User: Which surface of the target does this nanobody cover? The target is precorrin-2 dehydrogenase from Gammaproteobacteria, possibly just one domain of it.

Target: MEYLPIFAEVKDRPVLVIGGGEIAARKITFLLRAEAKVHIVAETLMPELAEKVEREEIQWRATVFEEQQLDDVFLVIAATEDDELNQRVYVAAKRALSAGQRRG

Starting nanobody: QVQLVESGGALVQPGGSLRLSCAASGRTSSIFSIRWYRQAPGKEREWVAYIIIISGKKLYEDSVKGRFTISRDDARNTVYLQMNSLKPEDTAVYYCAARVITREGLVEYWGQGTQVTVSS

Folding the sequences together gives this model.
């Protein structure tokens, strides 16, 4: 018997995925099984993901990552092969958490 | 900015054929997909077929599968809908729509529509 605690945590919550290739596709498959509301940011999408966008299974939110996109999501996942972009997403996510603590 | 012009709508007899054209202009390199919709009198607009530009993947609504074929001519920035074995139920205004990816997500641009009437 297996259990999937992450599925319960993200169900019906907005999750932002940065990337449109194979790495992103694998993450999105998992997130959709968990019934997350998946948003994607990528300049291009591999065919499998493009089809999911056309079927309205995921939302193509934007082409370029910008920090304010984090304001309305529960979780962000950096899923590209671009280490600098992935690092920028990580730094932005930490900043958003720190800013919320100081104000809140 | 993308502009779309549909053409090819006409009056045809049941069993006939018709080819619709959707000519795109403007920033056509940013078009992600082209979709055909139709709207019959008194009904809601319904999806008919689409093509994803980069992959060529095509999908058809069940009632038109096997009778309608979507295709494209990249050189002319035009997408076609070949409609065969037409039925009175196919009578509608046909619209093409381009889905364009922008920095803020997908945006749709619509043509003005072309009337297809199937009757004896």
């Amino acid at each position: 018997m297996e259990y999937l605690p992450i599925f319960a945590e993200v169900k019906d919550r907005p999750v932002l995925v940065i990337g449109g290739g194979e790495i992103a596709a694998r993450k999105i498959t998992f997130l959709l099984r968990a019934e997350a509301k998946v948003h994607i940011v990528a300049e291009t999408l591999m065919p499998e993901l493009a089809e999911k966008v056309e079927r309205e299974e995921i939302q193509w939110r934007a082409t370029v990552f910008e920090e304010q996109q984090l304001d309305d999501v529960f979780l962000v996942i950096a899923a590209t092969e671009d280490d600098e972009l992935n690092q920028r997403v990580y730094v932005a996510a930490k900043r958003a958490l720190s800013a919320g603590q100081r104000r809140g | 900015q993308v502009q779309l012009v549909e053409s090819g709508g006409a009056l045809v007899q049941p069993g006939g054929s018709l080819r619709l054209s959707c000519a795109a202009s403007g920033r056509t390199s940013s078009i992600f997909s082209i979709r055909w919709y139709r709207q019959a009198p008194g009904k809601e607009r319904e999806w008919v077929a689409y093509i994803i530009i980069i992959s060529g993947k095509k999908l058809y609504e069940d009632s038109v599968k096997g009778r309608f074929t979507i295709s494209r001519d990249d050189a002319r920035n035009t997408v076609y809908l070949q409609m065969n074995s037409l039925k009175p139920e196919d009578t509608a205004v046909y619209y093409c729509a381009a889905r364009v990816i922008t920095r803020e997500g997908l945006v749709e641009y619509w043509g003005q529509g072309t009337q297809v009437t199937v009757s004896s």

Advisor: It covers a glutamate-rich helix face, from target A50 to R55, and the following loop, through W60 to E66. The binder's CDR1 and CDR2 lie mainly against the helix, while CDR3 extends along the loop. Numbering is sequential along each chain and follows no antibody scheme. All structures and binding effects here are computed, not measured.

User: In the model, does the binder mutant R99W/I101Y tighten or loosen the complex?

Advisor: It loosens the modelled complex greatly. Binder R99 originally forms a salt bridge with target E54, and I101 rests against target W60 and T63. The mutant cannot be placed reliably, so its contacts are unknown. Lost charge and added bulk are both plausible causes. A mutant is carried forward only if it improves on the best design so far, so the starting sequence stays.

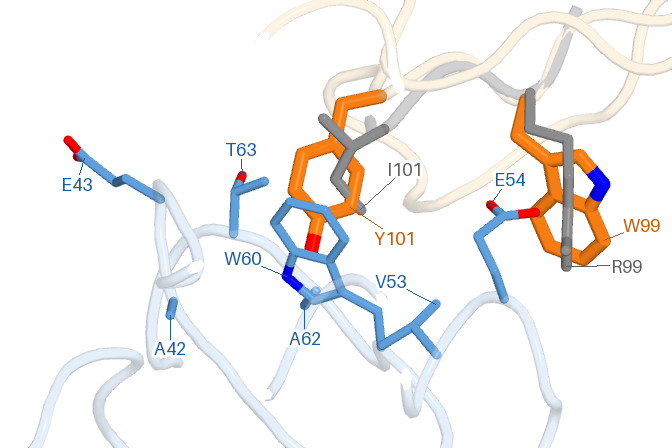
R99W/I101Y laid onto the earlier pose, with old side chains gray, new ones orange, and target residues including E54, W60 and T63 blue. Throughout, dashed lines are the polar contacts of just the one model drawn; a bond that most other predictions lack is treated as absent in the text.

User: Is Y50D predicted to bind worse than the best design so far?

Advisor: Yes, worse. The binder's tyrosine lies against target E54, and the aspartate's placement is uncertain. Removing the ring and putting a negative charge beside a glutamate probably suits this helix poorly.

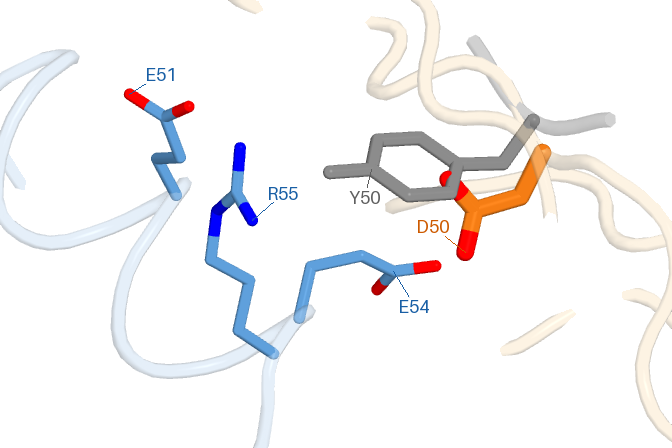
Y50D beside target E51, E54 and R55.

User: Where does I52V land relative to the best design so far?

Advisor: Below it in predicted binding. Binder I52 sits against target A50 and E54. No dependable structure emerges for valine, but being a carbon shorter, it may fill that space less well.

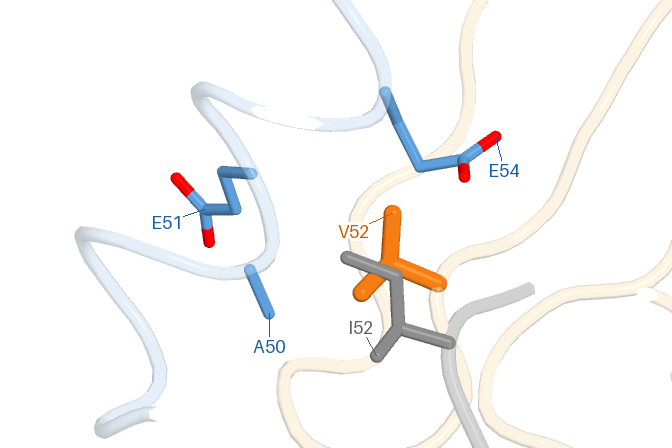
I52V beside target A50, E51 and E54.

User: Tell me if R35Y/R103Y compromises binding.

Advisor: Yes, predicted binding is severely compromised. Binder R35 pairs with target E54, while R103 pairs with target E66 and leans on V64. The tyrosines' positions are unresolved, but neutral side chains cannot keep those salt bridges. This mutant does not separate the two losses.

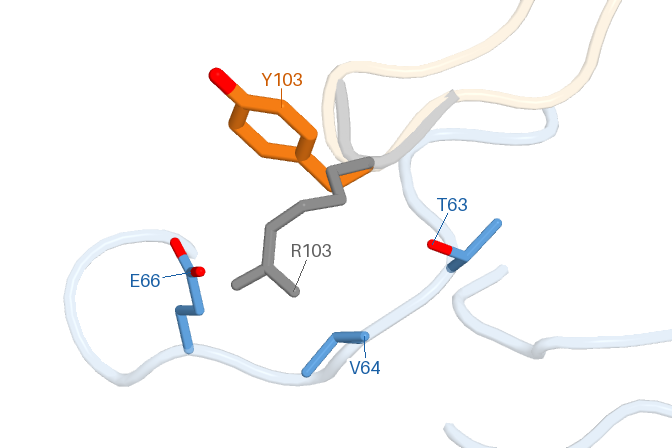
R103Y laid onto the earlier pose near target T63, V64 and E66.

User: Does I101Y alone outperform the best design so far?

Advisor: No, it is predicted to underperform by a wide margin. The isoleucine's fit against target W60 and T63 gives way to no clear arrangement, perhaps because the ring is too bulky. This change could therefore suffice to explain R99W/I101Y, leaving the effect of R99W unknown.

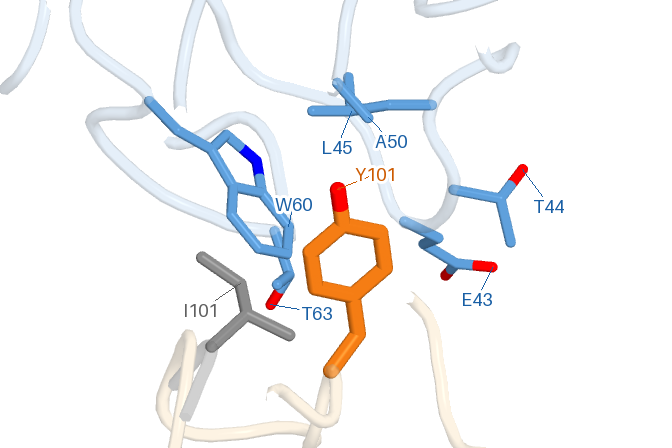
I101Y among target L45, A50, W60 and T63.

User: Does binding survive R35Y/T102I intact?

Advisor: No, it weakens sharply in the prediction. Binder T102 only grazes target A62 and T63, whereas R35 has its salt bridge to target E54. That makes the arginine the likelier cause, though the changes come together and the mutant's geometry is uncertain.

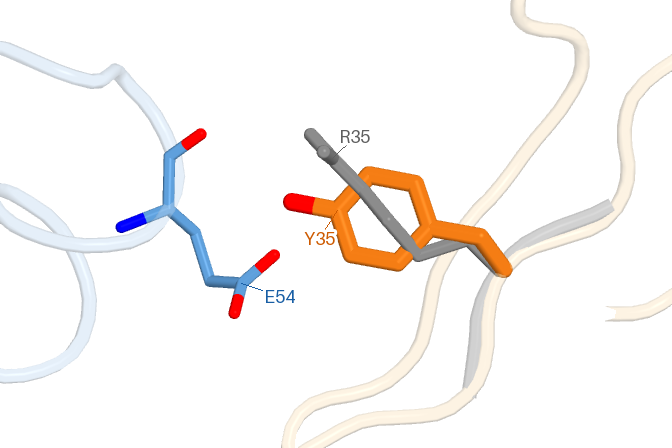
R35Y laid onto the earlier pose beside target E54.

User: Does R99T/L106F tighten or loosen the modelled complex?

Advisor: It loosens it greatly. Threonine cannot reproduce binder R99's salt bridge to target E54, and phenylalanine may crowd the spot where binder L106 meets target W60. Without a trustworthy structure, either explanation remains open.

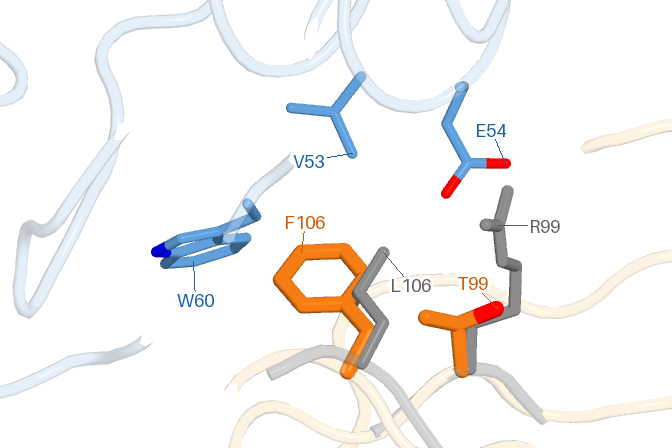
R99T/L106F laid onto the earlier pose near target V53, E54 and W60.

User: Is I52N worse at binding than the best design so far?

Advisor: Yes, it is predicted to be far worse. Its contacts cannot be assigned, but asparagine brings a polar amide where isoleucine meets target A50 and E54. Since valine costs less, the position seems to need hydrophobic character as well as size.

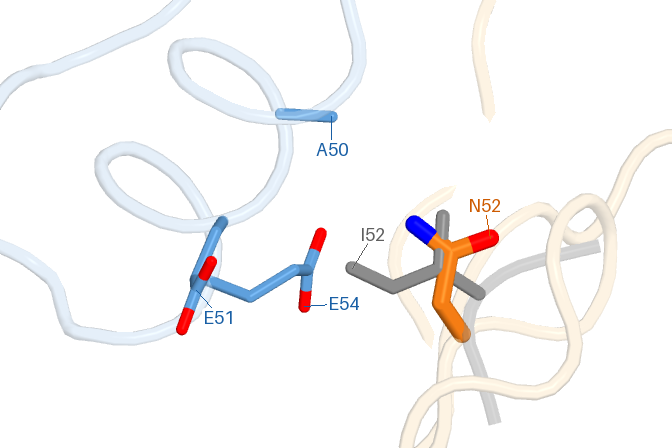
I52N beside target A50, E51 and E54.

User: Where does L106W fall against the best design so far?

Advisor: Far below it in computed binding. Binder L106 lies against target W60, and the tryptophan mutant finds no convincing placement. An aromatic neighbour can look like an invitation to stack rings, but there may be room only for something leucine-sized.

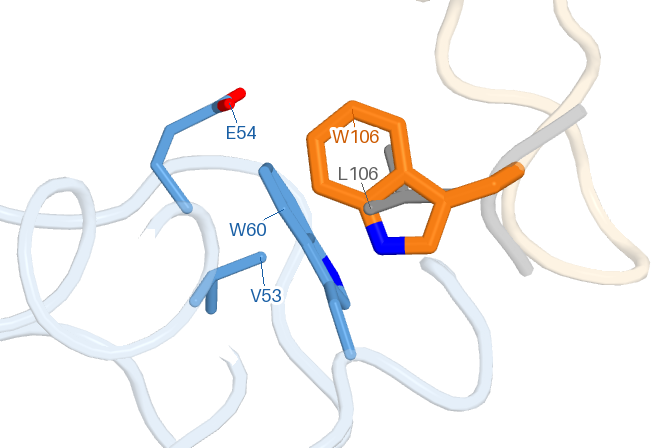
L106W near target V53, E54 and W60.

User: Tell me whether F32I/R99V compromises binding.

Advisor: Yes, heavily, according to the model. Binder F32 spans target A50, V53, E54 and W60, linking helix and loop. Isoleucine lacks that broad ring, and valine lacks the charge R99 offers target E54. The new contacts are unknown, and neither change can be singled out.

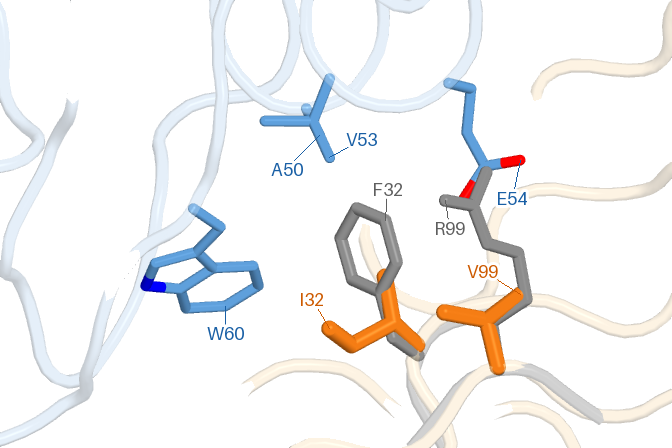
F32I/R99V laid onto the earlier pose near target A50, V53, E54 and W60.

User: Does K57G/K58T outperform the best design so far?

Advisor: Yes, it is predicted to bind better, and both changes are carried forward. Binder K57 gives up a salt bridge with target E51, which the glycine only brushes. Position 58 has no lasting target contact before or after. Meanwhile, binder Y50 gains a hydrogen bond to target E51.

An exposed salt bridge can be worth little, since both charges are well solvated apart, and glycine may let CDR2 settle differently. Still, the gain cannot be assigned to either change or to the new bond.

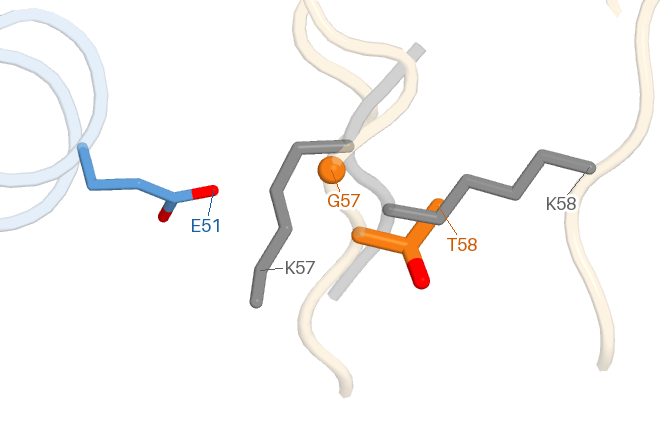
K57G/K58T with target E51.

User: Does binding survive F32K/I54T intact?

Advisor: No, predicted binding falls steeply. Binder I54 only skims target L45 and A50, while F32 occupies the largely nonpolar patch around target V53 and W60. The mutant has no reliable placement; a lysine charge in that patch is the likelier problem, though it is not tested alone.

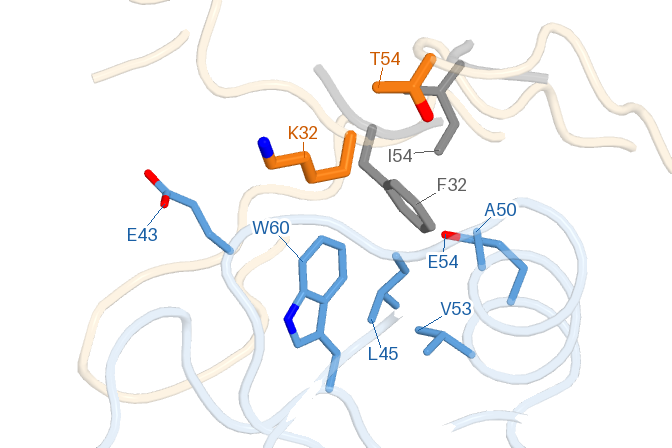
F32K/I54T near target L45, A50, V53 and W60.

User: In the model, does S55T/R99L make the complex tighter or looser?

Advisor: Much looser. Binder S55 touches target P47, and threonine adds a branch there. Leucine keeps some of R99's hydrocarbon but cannot pair with the charge of target E54. That loss is a plausible cause, although the new contacts are unresolved and S55T may contribute.

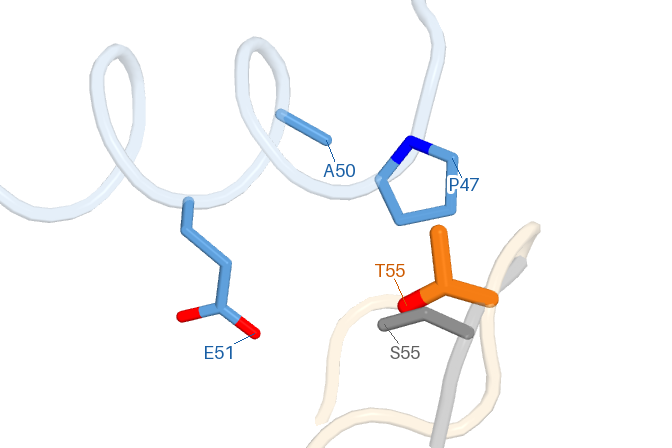
S55T near target P47, A50 and E51.

User: Is I54E a worse binder than the best design so far?

Advisor: No, it is predicted to be better, and it joins K57G/K58T. The binder's isoleucine makes only glancing contact with target L45 and A50, and the glutamate replacing it makes no steady contact. The contacts do not explain the gain, though a polar residue may suit a position facing solvent.

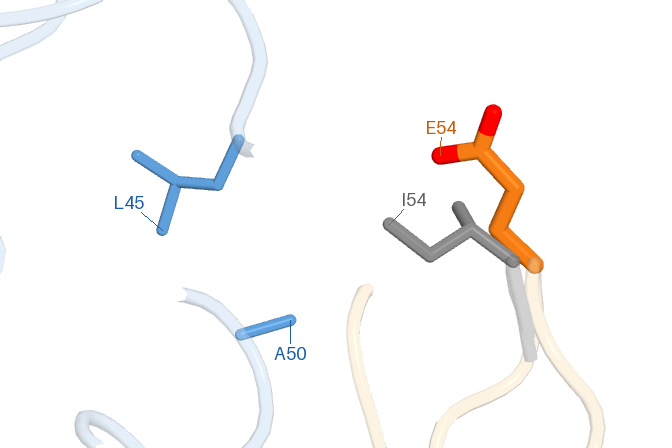
Binder I54E near target L45 and A50.

User: Where does R99I/I101V land relative to that design?

Advisor: Far below it in predicted binding. Binder position 99 again loses the charge that pairs with target E54, and valine shortens the side chain lying against target W60 and T63. The model leaves the mutant's arrangement unsettled, and both changes could matter.

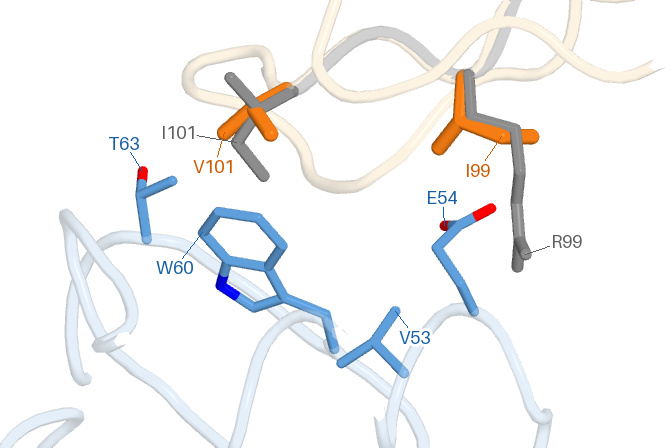
R99I/I101V laid onto the earlier pose near target E54, W60 and T63.

User: Tell me if I101W compromises binding.

Advisor: Yes, the computed loss is large. Tryptophan yields no credible replacement for the isoleucine's contacts with target W60 and T63. Together with I101Y, this suggests that large aromatic rings do not fit here.

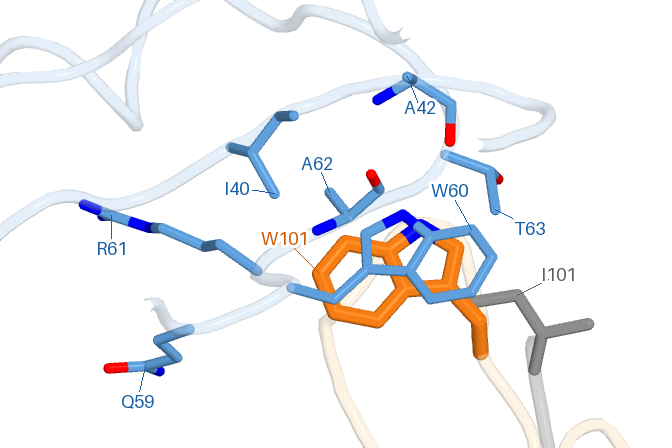
I101W laid onto the earlier pose near target W60, R61, A62 and T63.

User: Does R35H/I101M outperform the best design so far?

Advisor: No, it underperforms badly in the model. Binder R35 has a salt bridge to target E54 and a hydrogen bond to its backbone. Histidine still touches and hydrogen-bonds to E54, but the salt bridge is gone. Binder M101 keeps target W60 and T63 and adds A62, while binder L106 loses its contact with W60. The added contact apparently cannot offset these losses, though each change's share is unknown.

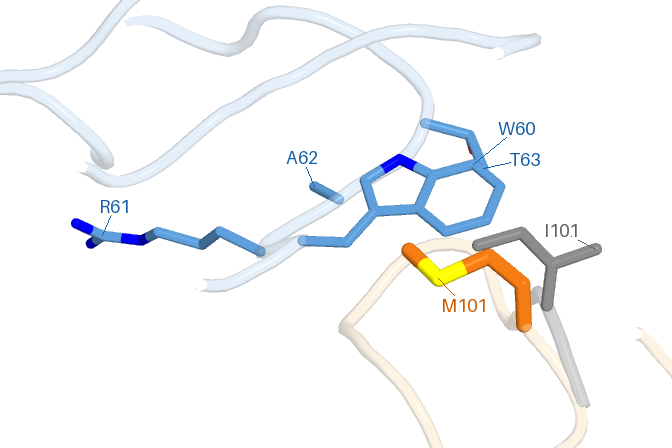
I101M beside target W60, R61, A62 and T63.

User: Does binding come through R35F intact?

Advisor: No, it is expected to weaken greatly. The mutant cannot be positioned with confidence, but a phenylalanine side chain can supply neither the salt bridge to target E54 nor the hydrogen bond to its backbone. This change isolates binder position 35 and, in line with the tyrosine and histidine mutants, suggests that arginine's charge and reach matter.

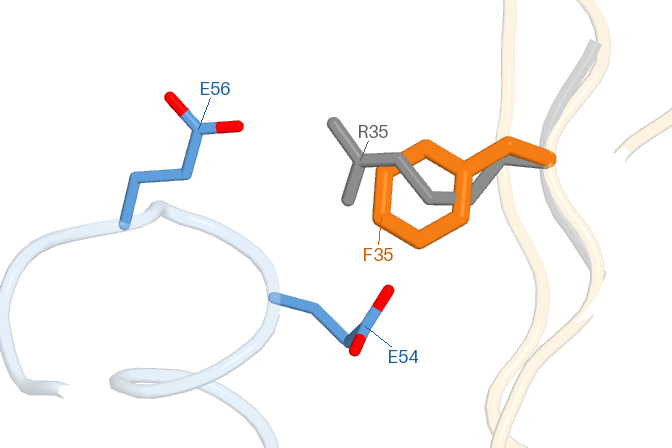
R35F laid onto the earlier pose near target E54 and E56.

User: Does Y50F tighten or loosen the modelled complex?

Advisor: Neither; predicted binding is about the same, so tyrosine stays. Binder Y50 hydrogen-bonds to target E51 and lies against E51, E54 and R55, while phenylalanine keeps only the E54 contact. The hydroxyl thus seems dispensable, making its bond a doubtful explanation for the K57G/K58T gain. Considering Y50D too, an uncharged ring appears to be what suits this position.

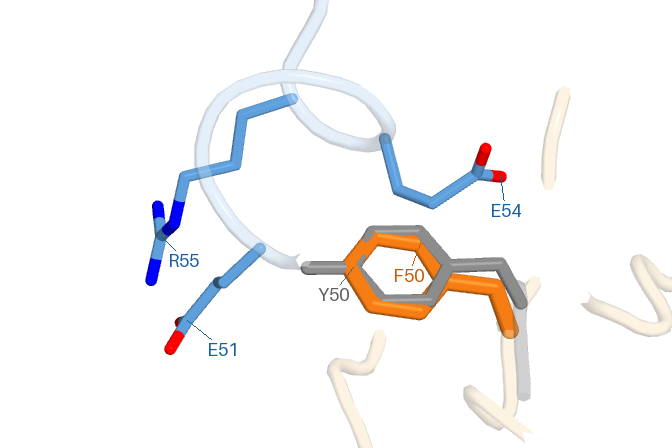
Y50F beside target E51, E54 and R55.

User: Which design is best overall?

Advisor: The K57G/K58T/I54E nanobody. It is predicted to bind far better than the start, with moderate confidence in its modelled interface.

Its sequence is: QVQLVESGGALVQPGGSLRLSCAASGRTSSIFSIRWYRQAPGKEREWVAYIIIESGGTLYEDSVKGRFTISRDDARNTVYLQMNSLKPEDTAVYYCAARVITREGLVEYWGQGTQVTVSS

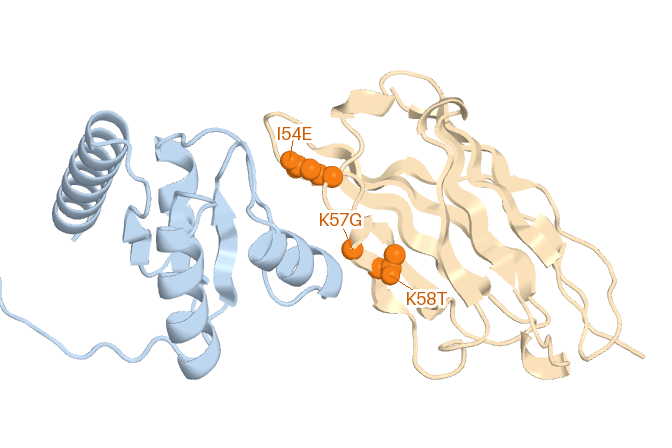
The whole final complex, with the target pale blue, the binder pale orange, and side chains that differ from the start as orange spheres.

User: What does this target want from a binder?

Advisor: The predictions favor positive charge around target E54, supplied by binder R35 and R99, alongside a hydrogen bond from S33. The evidence is firmest for R35, since R99 changes only in combination. Binder R103 pairs with target E66, though its contribution is likewise not isolated.

Around those charges, they favor closely sized hydrophobic side chains on the binder: I52 against the helix, I101 and L106 against target W60, and probably F32 between helix and loop. Position 50 accepts either tyrosine or phenylalanine.

They argue against removing those arginines, putting large rings at 101 or 106, shortening position 52 or making it polar, and placing aspartate at 50. The predicted gains come from the interface's edge in CDR2, with glutamate at binder position 54 and the G57/T58 pair, while the central side chains stay as they are.